Substitutions in an antibody Fv directed at a DUF1330 protein

The target is a DUF1330 domain-containing protein from Burkholderiaceae.

Target sequence: MSAYVVAEVEVKDRAAYESYLPIAAEALKIYGGKFIARGGVAEALEGEPAKPRVVIIEFASAEQARRWHSSPEYAPGLKMRQAAADARLLLVDGL

Starting Fv, with each chain numbered sequentially: VH: QVQLVESGGGVVQPGGSLRLSCAASGFTFSDYSMHWVRQVPGKGLEWVAIIGYYGNASYYADSVQGRFTISRDNSKKTLFLRMNSLRAEDTAVYYCAKLGSGGVGLDYWGQGTLVTVSS VL: DIQMTQSPSTLSASVGDRVTITCRASQGIELFLAWYQQKPGKAPKLLIYKISSLQSGVPSRFSGSGSGTEFTLTITSLQPEDFATYYCQQSLDGYTFGQGTKVEIK

Predicted complex (target, then binder):
């Protein structure tokens, strides 16, 4: 059963955020994450707008997504992202 | 300074198995993901596999998924590639490589070890 | 997966020439592009990472540019040691090399 990480990101420090992206992408590949949406136009159809950057990542399972998020490979990237951006990450079960 | 030295290549029959090693020195081995890349003589480069810092997770090219196993021993600073069910198209020079600190690009490579799968 | 296509496959040039090699991705790859040089019988050597960042020890005559799906490696004054094969690589989704561009003496 697939699972999805939905991230809403407001970048505060662009240079720092761009340094984070390669670390995040490497860890994602190791743990089997695939981008299915990455920073394209995100339009609010109802309610409050999302943060400017929306990313959706597919994993084979919620367990694999949690392994990625808590992984030693992602840990430096997590710290960099938190310093460079305000973000909300949701883990969503697929069907 | 940084050195990667592959070994374990040789001639093997189709369906056979082989284990490659890569001895690393000159950097903190456990801080880096490690890669295998191969090249058929006279042809281009093909990425094979990656392993995370402590061997907890790995990712493979479709062409080798299910047949090859990447592993590492951080106490011995050694990377491995176990190759099973070898095919003629696996004939190549196999390089180990280190990801650069910028997270894009493989900044150090070994000199490679030749694997020949012949019937 | 993301395919990488280089052009030209072979390029003849003289010492001192300006050389441009193009790499095209089948979809956008953001900053996840690297360039390598490989001489016969040797391992590849990283030249450029993140599209345009020069790897330590690489001469300033090498430069990279591009965005989206189209990227270029430029050598502004070709030297004798630059006759080699050059590869691009994307690392956004998987790890895919271009087929290579051989730069030969004219």
């Amino acid at each position: 059963m697939s699972a999805y990480v939905v991230a809403e990101v407001e970048v505060k420090d662009r240079a720092a955020y761009e340094s984070y992206l390669p670390i995040a992408a490497e860890a994602l590949k190791i743990y089997g994450g695939k981008f299915i949406a990455r920073g394209g136009v995100a339009e609010a159809l109802e309610g409050e707008p999302a943060k400017p950057r929306v990313v959706i990542i597919e994993f084979a399972s919620a367990e694999q997504a949690r392994r990625w998020h808590s992984s030693p490979e992602y840990a430096p990237g997590l710290k960099m992202r938190q310093a460079a951006a305000d973000a909300r990450l949701l883990l969503v079960d697929g069907l | 300074q940084v050195q990667l030295v592959e070994s374990g290549g040789g001639v093997v029959q189709p369906g056979g198995s082989l284990r490659l090693s890569c001895a690393a020195s000159g950097f903190t081995f456990s801080d880096y993901s490690m890669h295998w890349v191969r090249q058929v003589p006279g042809k281009g480069l093909e990425w094979v596999a990656i392993i995370g810092y402590y061997g907890n997770a790995s990712y493979y090219a479709d062409s080798v998924q299910g047949r090859f196993t990447i592993s590492r021993d951080n106490s011995k600073k050694t990377l491995f590639l176990r190759m099973n069910s070898l095919r003629a198209e696996d004939t190549a020079v196999y390089y180990c490589a280190k990801l650069g600190s910028g997270g894009v690009g493989l900044d150090y490579w070994g000199q490679g070890t030749l694997v020949t799968v012949s019937s | 997966d993301i395919q990488m296509t280089q052009s030209p496959s072979t390029l003849s040039a003289s010492v001192g020439d300006r050389v441009t090699i193009t790499c095209r991705a089948s979809q956008g790859i953001e900053l996840f592009l690297a360039w390598y040089q490989q001489k016969p019988g040797k391992a590849p050597k990283l030249l450029i990472y993140k599209i345009s960042s020069l790897q330590s020890g690489v001469p300033s005559r090498f430069s990279g540019s591009g965005s989206g799906t189209e990227f270029t490696l430029t050598i502004t004054s070709l030297q004798p040691e630059d006759f080699a094969t050059y590869y691009c690589q994307q690392s956004l989704d998987g790890y895919t090399f271009g087929q290579g561009t051989k730069v030969e003496i004219k």

All structures and binding effects described here are predicted by computation, not measured in a laboratory.

The first step makes the substitutions VH Y54S and VL L31F. VH Tyr54 rests on target Pro72, and VL Leu31 lies against Glu18 and Pro22 of a target helix. The result is likely a better binder than the starting Fv, and it becomes the working design. VH Ser54 keeps the proline contact and adds backbone and side-chain hydrogen bonds to target Glu73, while VL Phe31 extends its packing to target Leu21. Elsewhere, VH Tyr53 gains a hydrogen bond to the target backbone at Pro72, and VH Leu99 loses contact with target Glu26. Both the polar bonds and the broader nonpolar contact may contribute.

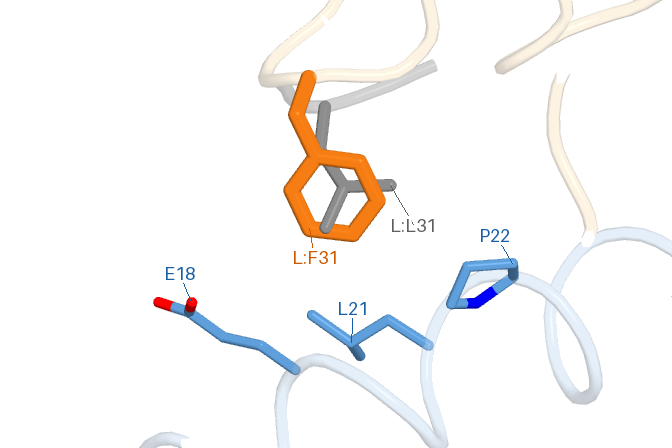
VL L31F beside target Glu18, Leu21 and Pro22, with the old side chain gray, the new one orange and the target residues blue. Only one of the repeated predictions is pictured each time, with dashes for its possible hydrogen bonds; the description keeps to bonds found in a majority of the models.

The next step pairs VH Y59R with VL G94Q. VH Tyr59 packs against target Lys29, which VL Gly94 only grazes. This variant is predicted to bind far less tightly than the working design. VH Arg59 merely brushes target Lys29, Ile30 and Gly33, and VL Gln94 adds no firm contact. Replacing an aromatic support for the lysine with a like charge is a plausible cause, though the lost glycine may also matter.

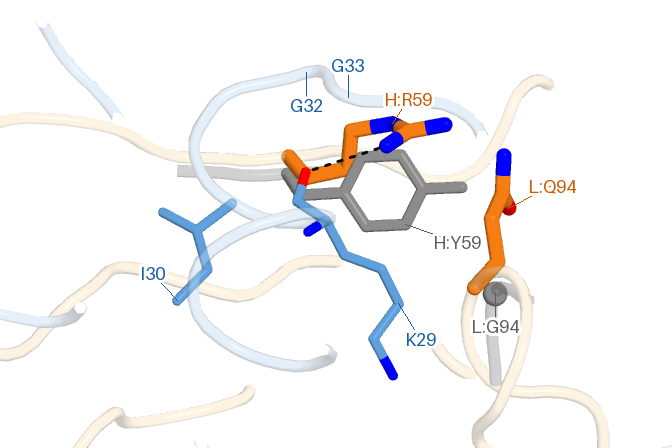
VH Y59R and VL G94Q near target Lys29, Ile30, Gly32 and Gly33.

Step three combines VH D31K, VH V104L and VL E30D. VH Asp31 has no lasting target contact, VH Val104 touches target Pro22, and VL Glu30 both packs against target Arg38 and forms a salt bridge with it. Relative to the working design, predicted binding improves, and all three are kept. VH Lys31 stays free of the target, VH Leu104 still meets the proline, and VL Asp30 retains the bridge without the packing. A new salt bridge joins VL Lys50 to target Glu18, so the benefit may be partly indirect.

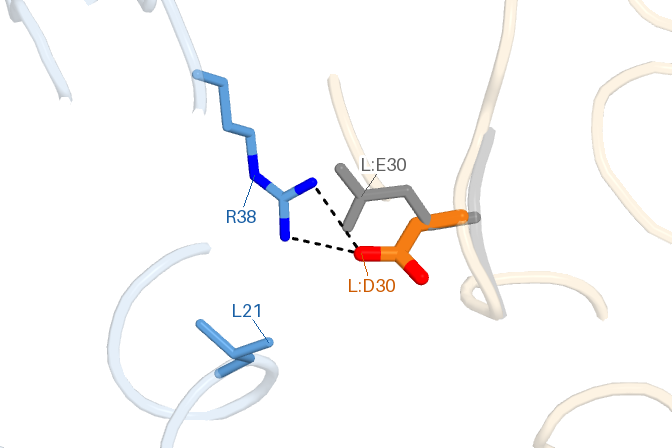
VL E30D with target Leu21 and Arg38.

Step four introduces VH G100A and VL D93F. The glycine makes no stable contact, and the aspartate only skims target Lys29. Set against the working design, the pair comes out better in the prediction and is carried forward. VH Ala100 remains out of contact, whereas VL Phe93 settles against Phe35 on a target strand. This aromatic pairing may outweigh the loss of a backbone hydrogen bond from VL Leu92 to target Lys29, although the alanine could also help by stiffening its loop.

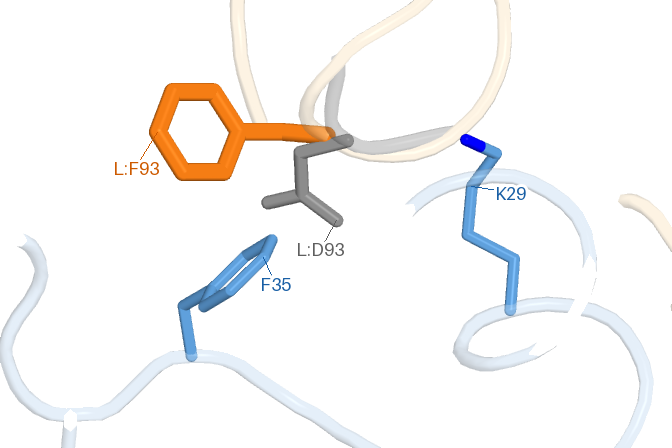
VL D93F with target Lys29 and Phe35.

Step five brings VH L99M, VL F31W and VL S91T. In the working design, VH Leu99 again lies against target Glu26, VL Phe31 covers target Glu18, Leu21 and Pro22, and VL Ser91 makes a backbone hydrogen bond to target Lys29. With these substitutions in place, predicted binding falls sharply. No reliable bound arrangement emerges, so crowding by the larger indole or the branched threonine is only a conjecture.

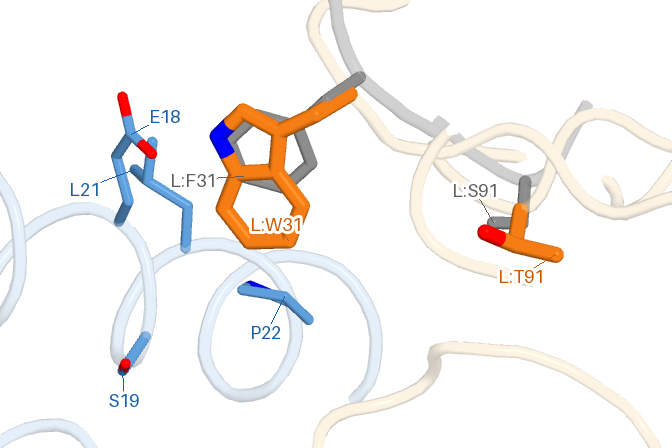
VL F31W and S91T overlaid on the working design's pose, near target Glu18, Ser19, Leu21 and Pro22.

Step six places two tryptophans, VL D30W and VL S91W, where the aspartate pairs with target Arg38 and the serine's backbone bonds to target Lys29. These likely make a far poorer binder than the working design. The complex cannot be modelled with confidence, but tryptophan cannot supply the salt bridge, and two bulky rings may be hard to accommodate.

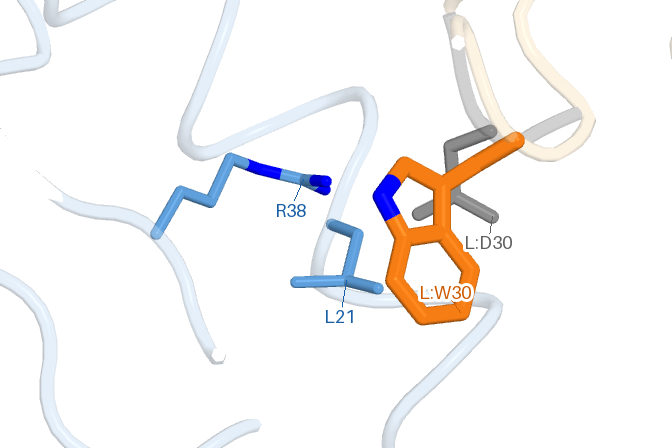
VL D30W overlaid on the working design's pose, beside target Leu21 and Arg38.

In step seven, VH I50T and VH S58D alter two neighbors of target Ile30, which VH Ile50 touches firmly and VH Ser58 lightly. The variant is expected to bind about as tightly as the working design and is not adopted. Both contacts persist, while target Glu26 loses a hydrogen bond from VH Ser33 and gains one from VL Tyr95. Threonine seems to preserve enough packing, and the exchanged bonds may offset each other.

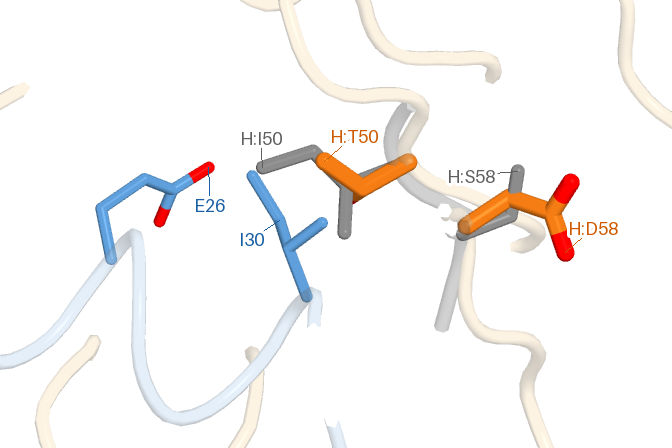
VH I50T and S58D with target Glu26 and Ile30.

Step eight joins VL F31H to VL G94E. The phenylalanine spans target Glu18, Leu21 and Pro22, and the glycine sits at the edge of target Lys29. Compared with the working design, computed binding deteriorates greatly. The new contacts are too uncertain to describe. The more polar histidine may suit the leucine and proline poorly, or the VL loop may need the flexibility of Gly94.

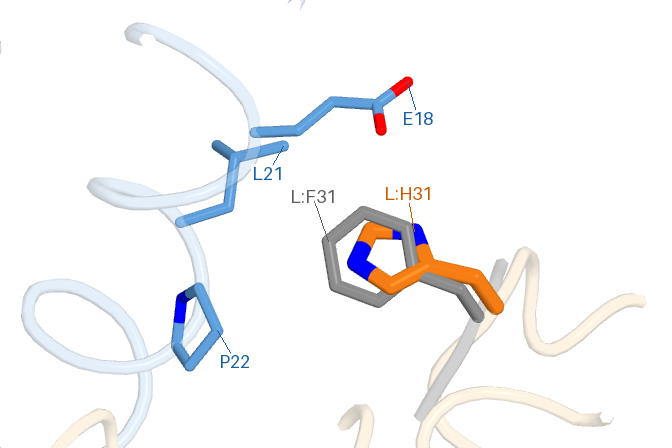
VL F31H overlaid on the working design's pose, against target Glu18, Leu21 and Pro22.

Step nine makes VH G102S, at a glycine that grazes target Pro22 and Ile23, and VL F31L, which returns the phenylalanine on that helix to leucine. The prediction places this pair below the working design. VH Ser102 is as peripheral as the glycine, but VL Leu31 reaches only target Glu18, whose salt bridge with VL Lys50 disappears. Lost coverage of target Leu21 and Pro22 is the likelier cause, in agreement with step one, though neither step isolates it.

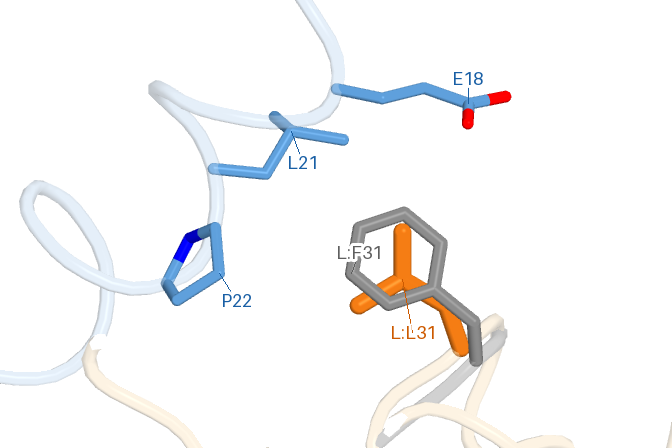
VL F31L with target Glu18, Leu21 and Pro22.

Step ten comprises VH S58Y, VL F93D and VL Y95L. VH Ser58 brushes target Ile30, VL Phe93 meets target Phe35, and VL Tyr95 lies against target Lys29. With all three present, modelled binding falls. VH Tyr58 and VL Leu95 keep their predecessors' contacts, but VL Asp93 only skims target Lys34. VH Tyr53 and Ser54 also lose part of their hold on target Pro72 and Glu73. New contacts from VH His35, Ile50 and Tyr59 around target Glu26 and Ile30 apparently cannot repay this loosening and the lost aromatic pair.

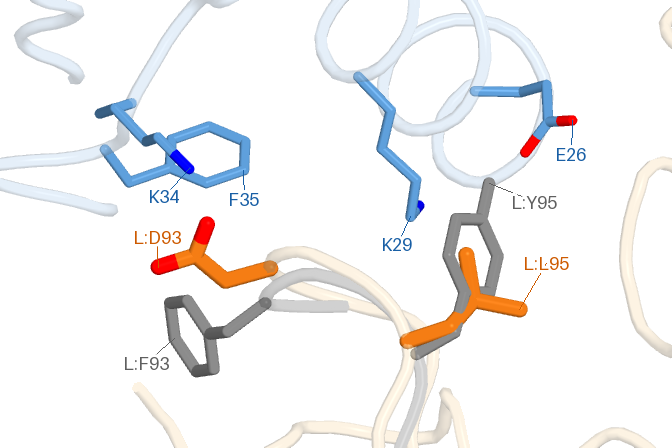
VL Y95L and F93D with target Glu26, Lys29, Lys34 and Phe35.

Step eleven couples VH A57F with VL Y95V. The alanine fits against target Ile30 and Tyr31, and the tyrosine flanks target Lys29. The resulting Fv is likely a much poorer binder than the working design. Its placement on the target is uncertain. Phenylalanine may overfill a site suited to a methyl group, while valine offers the lysine less surface.

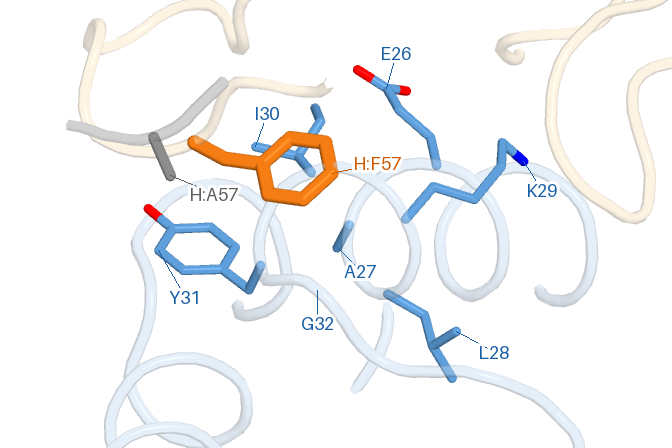
VH A57F overlaid on the working design's pose, beside target residues Glu26 through Gly32.

Step twelve makes VH S33R and VL F32M. The serine forms a hydrogen bond with target Glu26, and the phenylalanine covers target Leu21, Pro22 and Ala25. This variant is predicted to bind much more weakly than the working design, and it yields no dependable complex. Arginine may be too long here despite its complementary charge, and methionine lacks a flat face to lay on the helix.

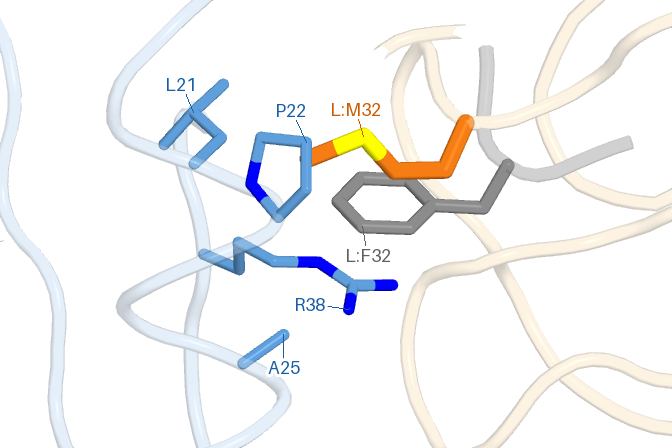
VL F32M with target Leu21, Pro22, Ala25 and Arg38.

Step thirteen replaces two glycines through VH G103N and VL G94L. The first lightly touches target Pro22, Ile23 and Glu26, and the second target Lys29. Relative to the working design, predicted binding deteriorates severely. The Fv docks differently: VH Asn103 hydrogen-bonds to the backbone of target Arg38 and meets target Gly39, while VL Leu94 rests on target Arg14. The original arrangement may lack room for one or both side chains.

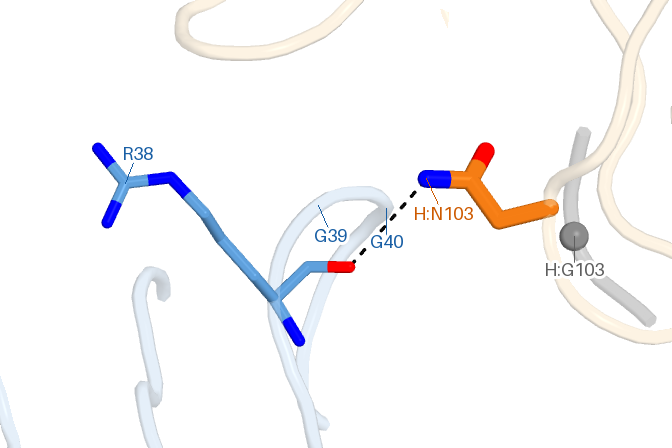
VH G103N near target Arg38, Gly39 and Gly40, with the working design overlaid on the variant's pose.

Step fourteen groups VH G55D, VH L99Y and VL S91P. The glycine grazes target Glu73, the leucine contacts target Glu26, and the serine's backbone bonds to target Lys29. Against the working design, the computed result is far worse. VH Tyr99 keeps its contact, but neither VH Asp55 nor VL Pro91 engages the target steadily. The side-chain bond from VH Ser54 to target Glu73 and the VL Lys50 salt bridge also go. The aspartate may repel target Glu73, and proline may distort its own loop.

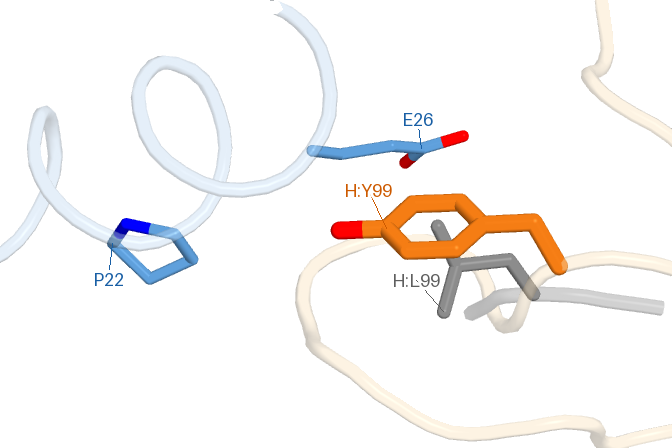
VH L99Y with target Pro22 and Glu26.

Step fifteen introduces VH Y53D, VH S54N and VL Y95D. VH Tyr53 and Ser54 hold target Pro72 and Glu73 through packing and hydrogen bonds, and VL Tyr95 supports target Lys29. With these changes in place, expected binding drops steeply. No trustworthy geometry is available, but removing two aromatic surfaces and placing an acid near target Glu73 are both plausible costs.

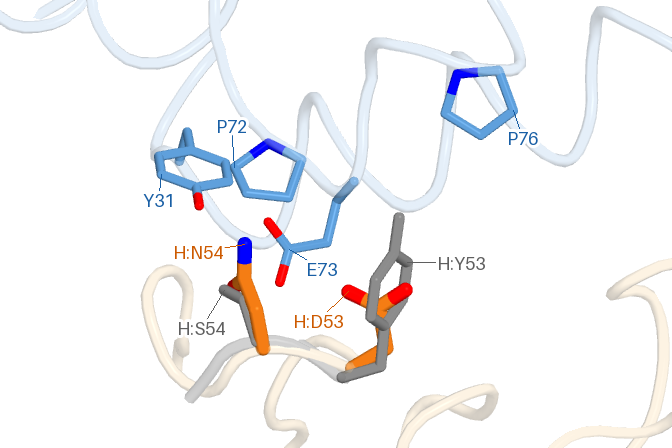
VH Y53D and S54N overlaid on the working design's pose, near target Tyr31, Pro72, Glu73 and Pro76.

Step sixteen pairs VH S58K with VL S53N. The VH serine is in marginal contact with target Ile30, and the VL serine has no steady partner on the target. The pair likely gives a poorer binder than the working design. The contacts are unchanged and do not explain the decline.

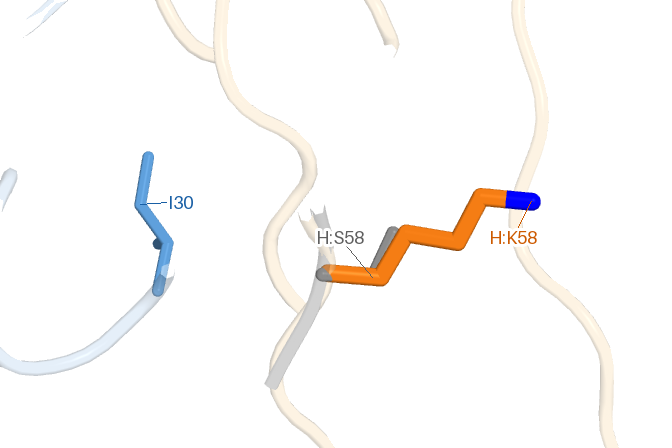
VH S58K beside target Ile30.

The best design overall is the one reached in step four, carrying VH D31K, Y54S, G100A and V104L with VL E30D, L31F and D93F. It is predicted to bind far better than the starting Fv, and its interface is modelled with confidence.

Final sequence: VH: QVQLVESGGGVVQPGGSLRLSCAASGFTFSKYSMHWVRQVPGKGLEWVAIIGYSGNASYYADSVQGRFTISRDNSKKTLFLRMNSLRAEDTAVYYCAKLASGGLGLDYWGQGTLVTVSS VL: DIQMTQSPSTLSASVGDRVTITCRASQGIDFFLAWYQQKPGKAPKLLIYKISSLQSGVPSRFSGSGSGTEFTLTITSLQPEDFATYYCQQSLFGYTFGQGTKVEIK

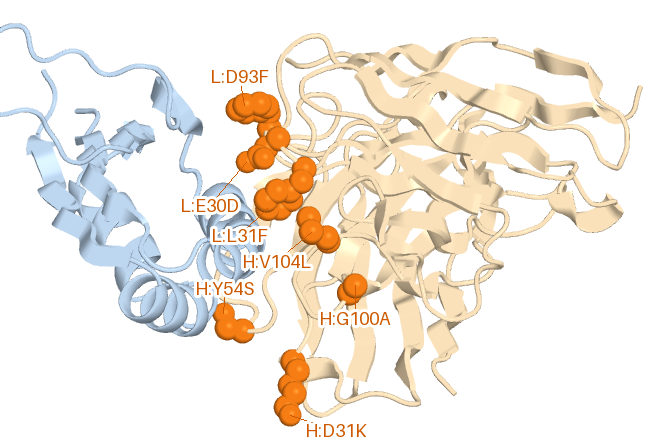
The whole final complex, with the target pale blue, the Fv pale orange and the side chains that differ from the start as orange spheres.

Because every step changes several residues, the preferences of single positions remain inferences. The predictions favor aromatic cover for the target's nonpolar surfaces: VL Phe31 and Phe32 on target Leu21 and Pro22, VL Phe93 on target Phe35, and VH Tyr59 and VL Tyr95 along target Lys29. VH Leu104 and VL Leu92 add aliphatic packing. Among polar contacts, they favor VH Tyr53 and a small hydroxyl side chain at VH 54 for the target's Pro72–Glu73 loop, VH Ser33 for target Glu26, an acid at VL 30 for target Arg38, and VL Lys50 for target Glu18.

The predictions also favor keeping VH Ala57, VH Gly103, VL Ser91 and VL Gly94 small. The case is strongest for the two VL positions, where each of several replacements accompanies a large predicted loss. Threonine at VH 50 with aspartate at VH 58 appears tolerated. The changes to avoid are those that strip away the aromatic contacts of the final design, force bulk into small sites, or set a like charge beside target Lys29 or Glu73.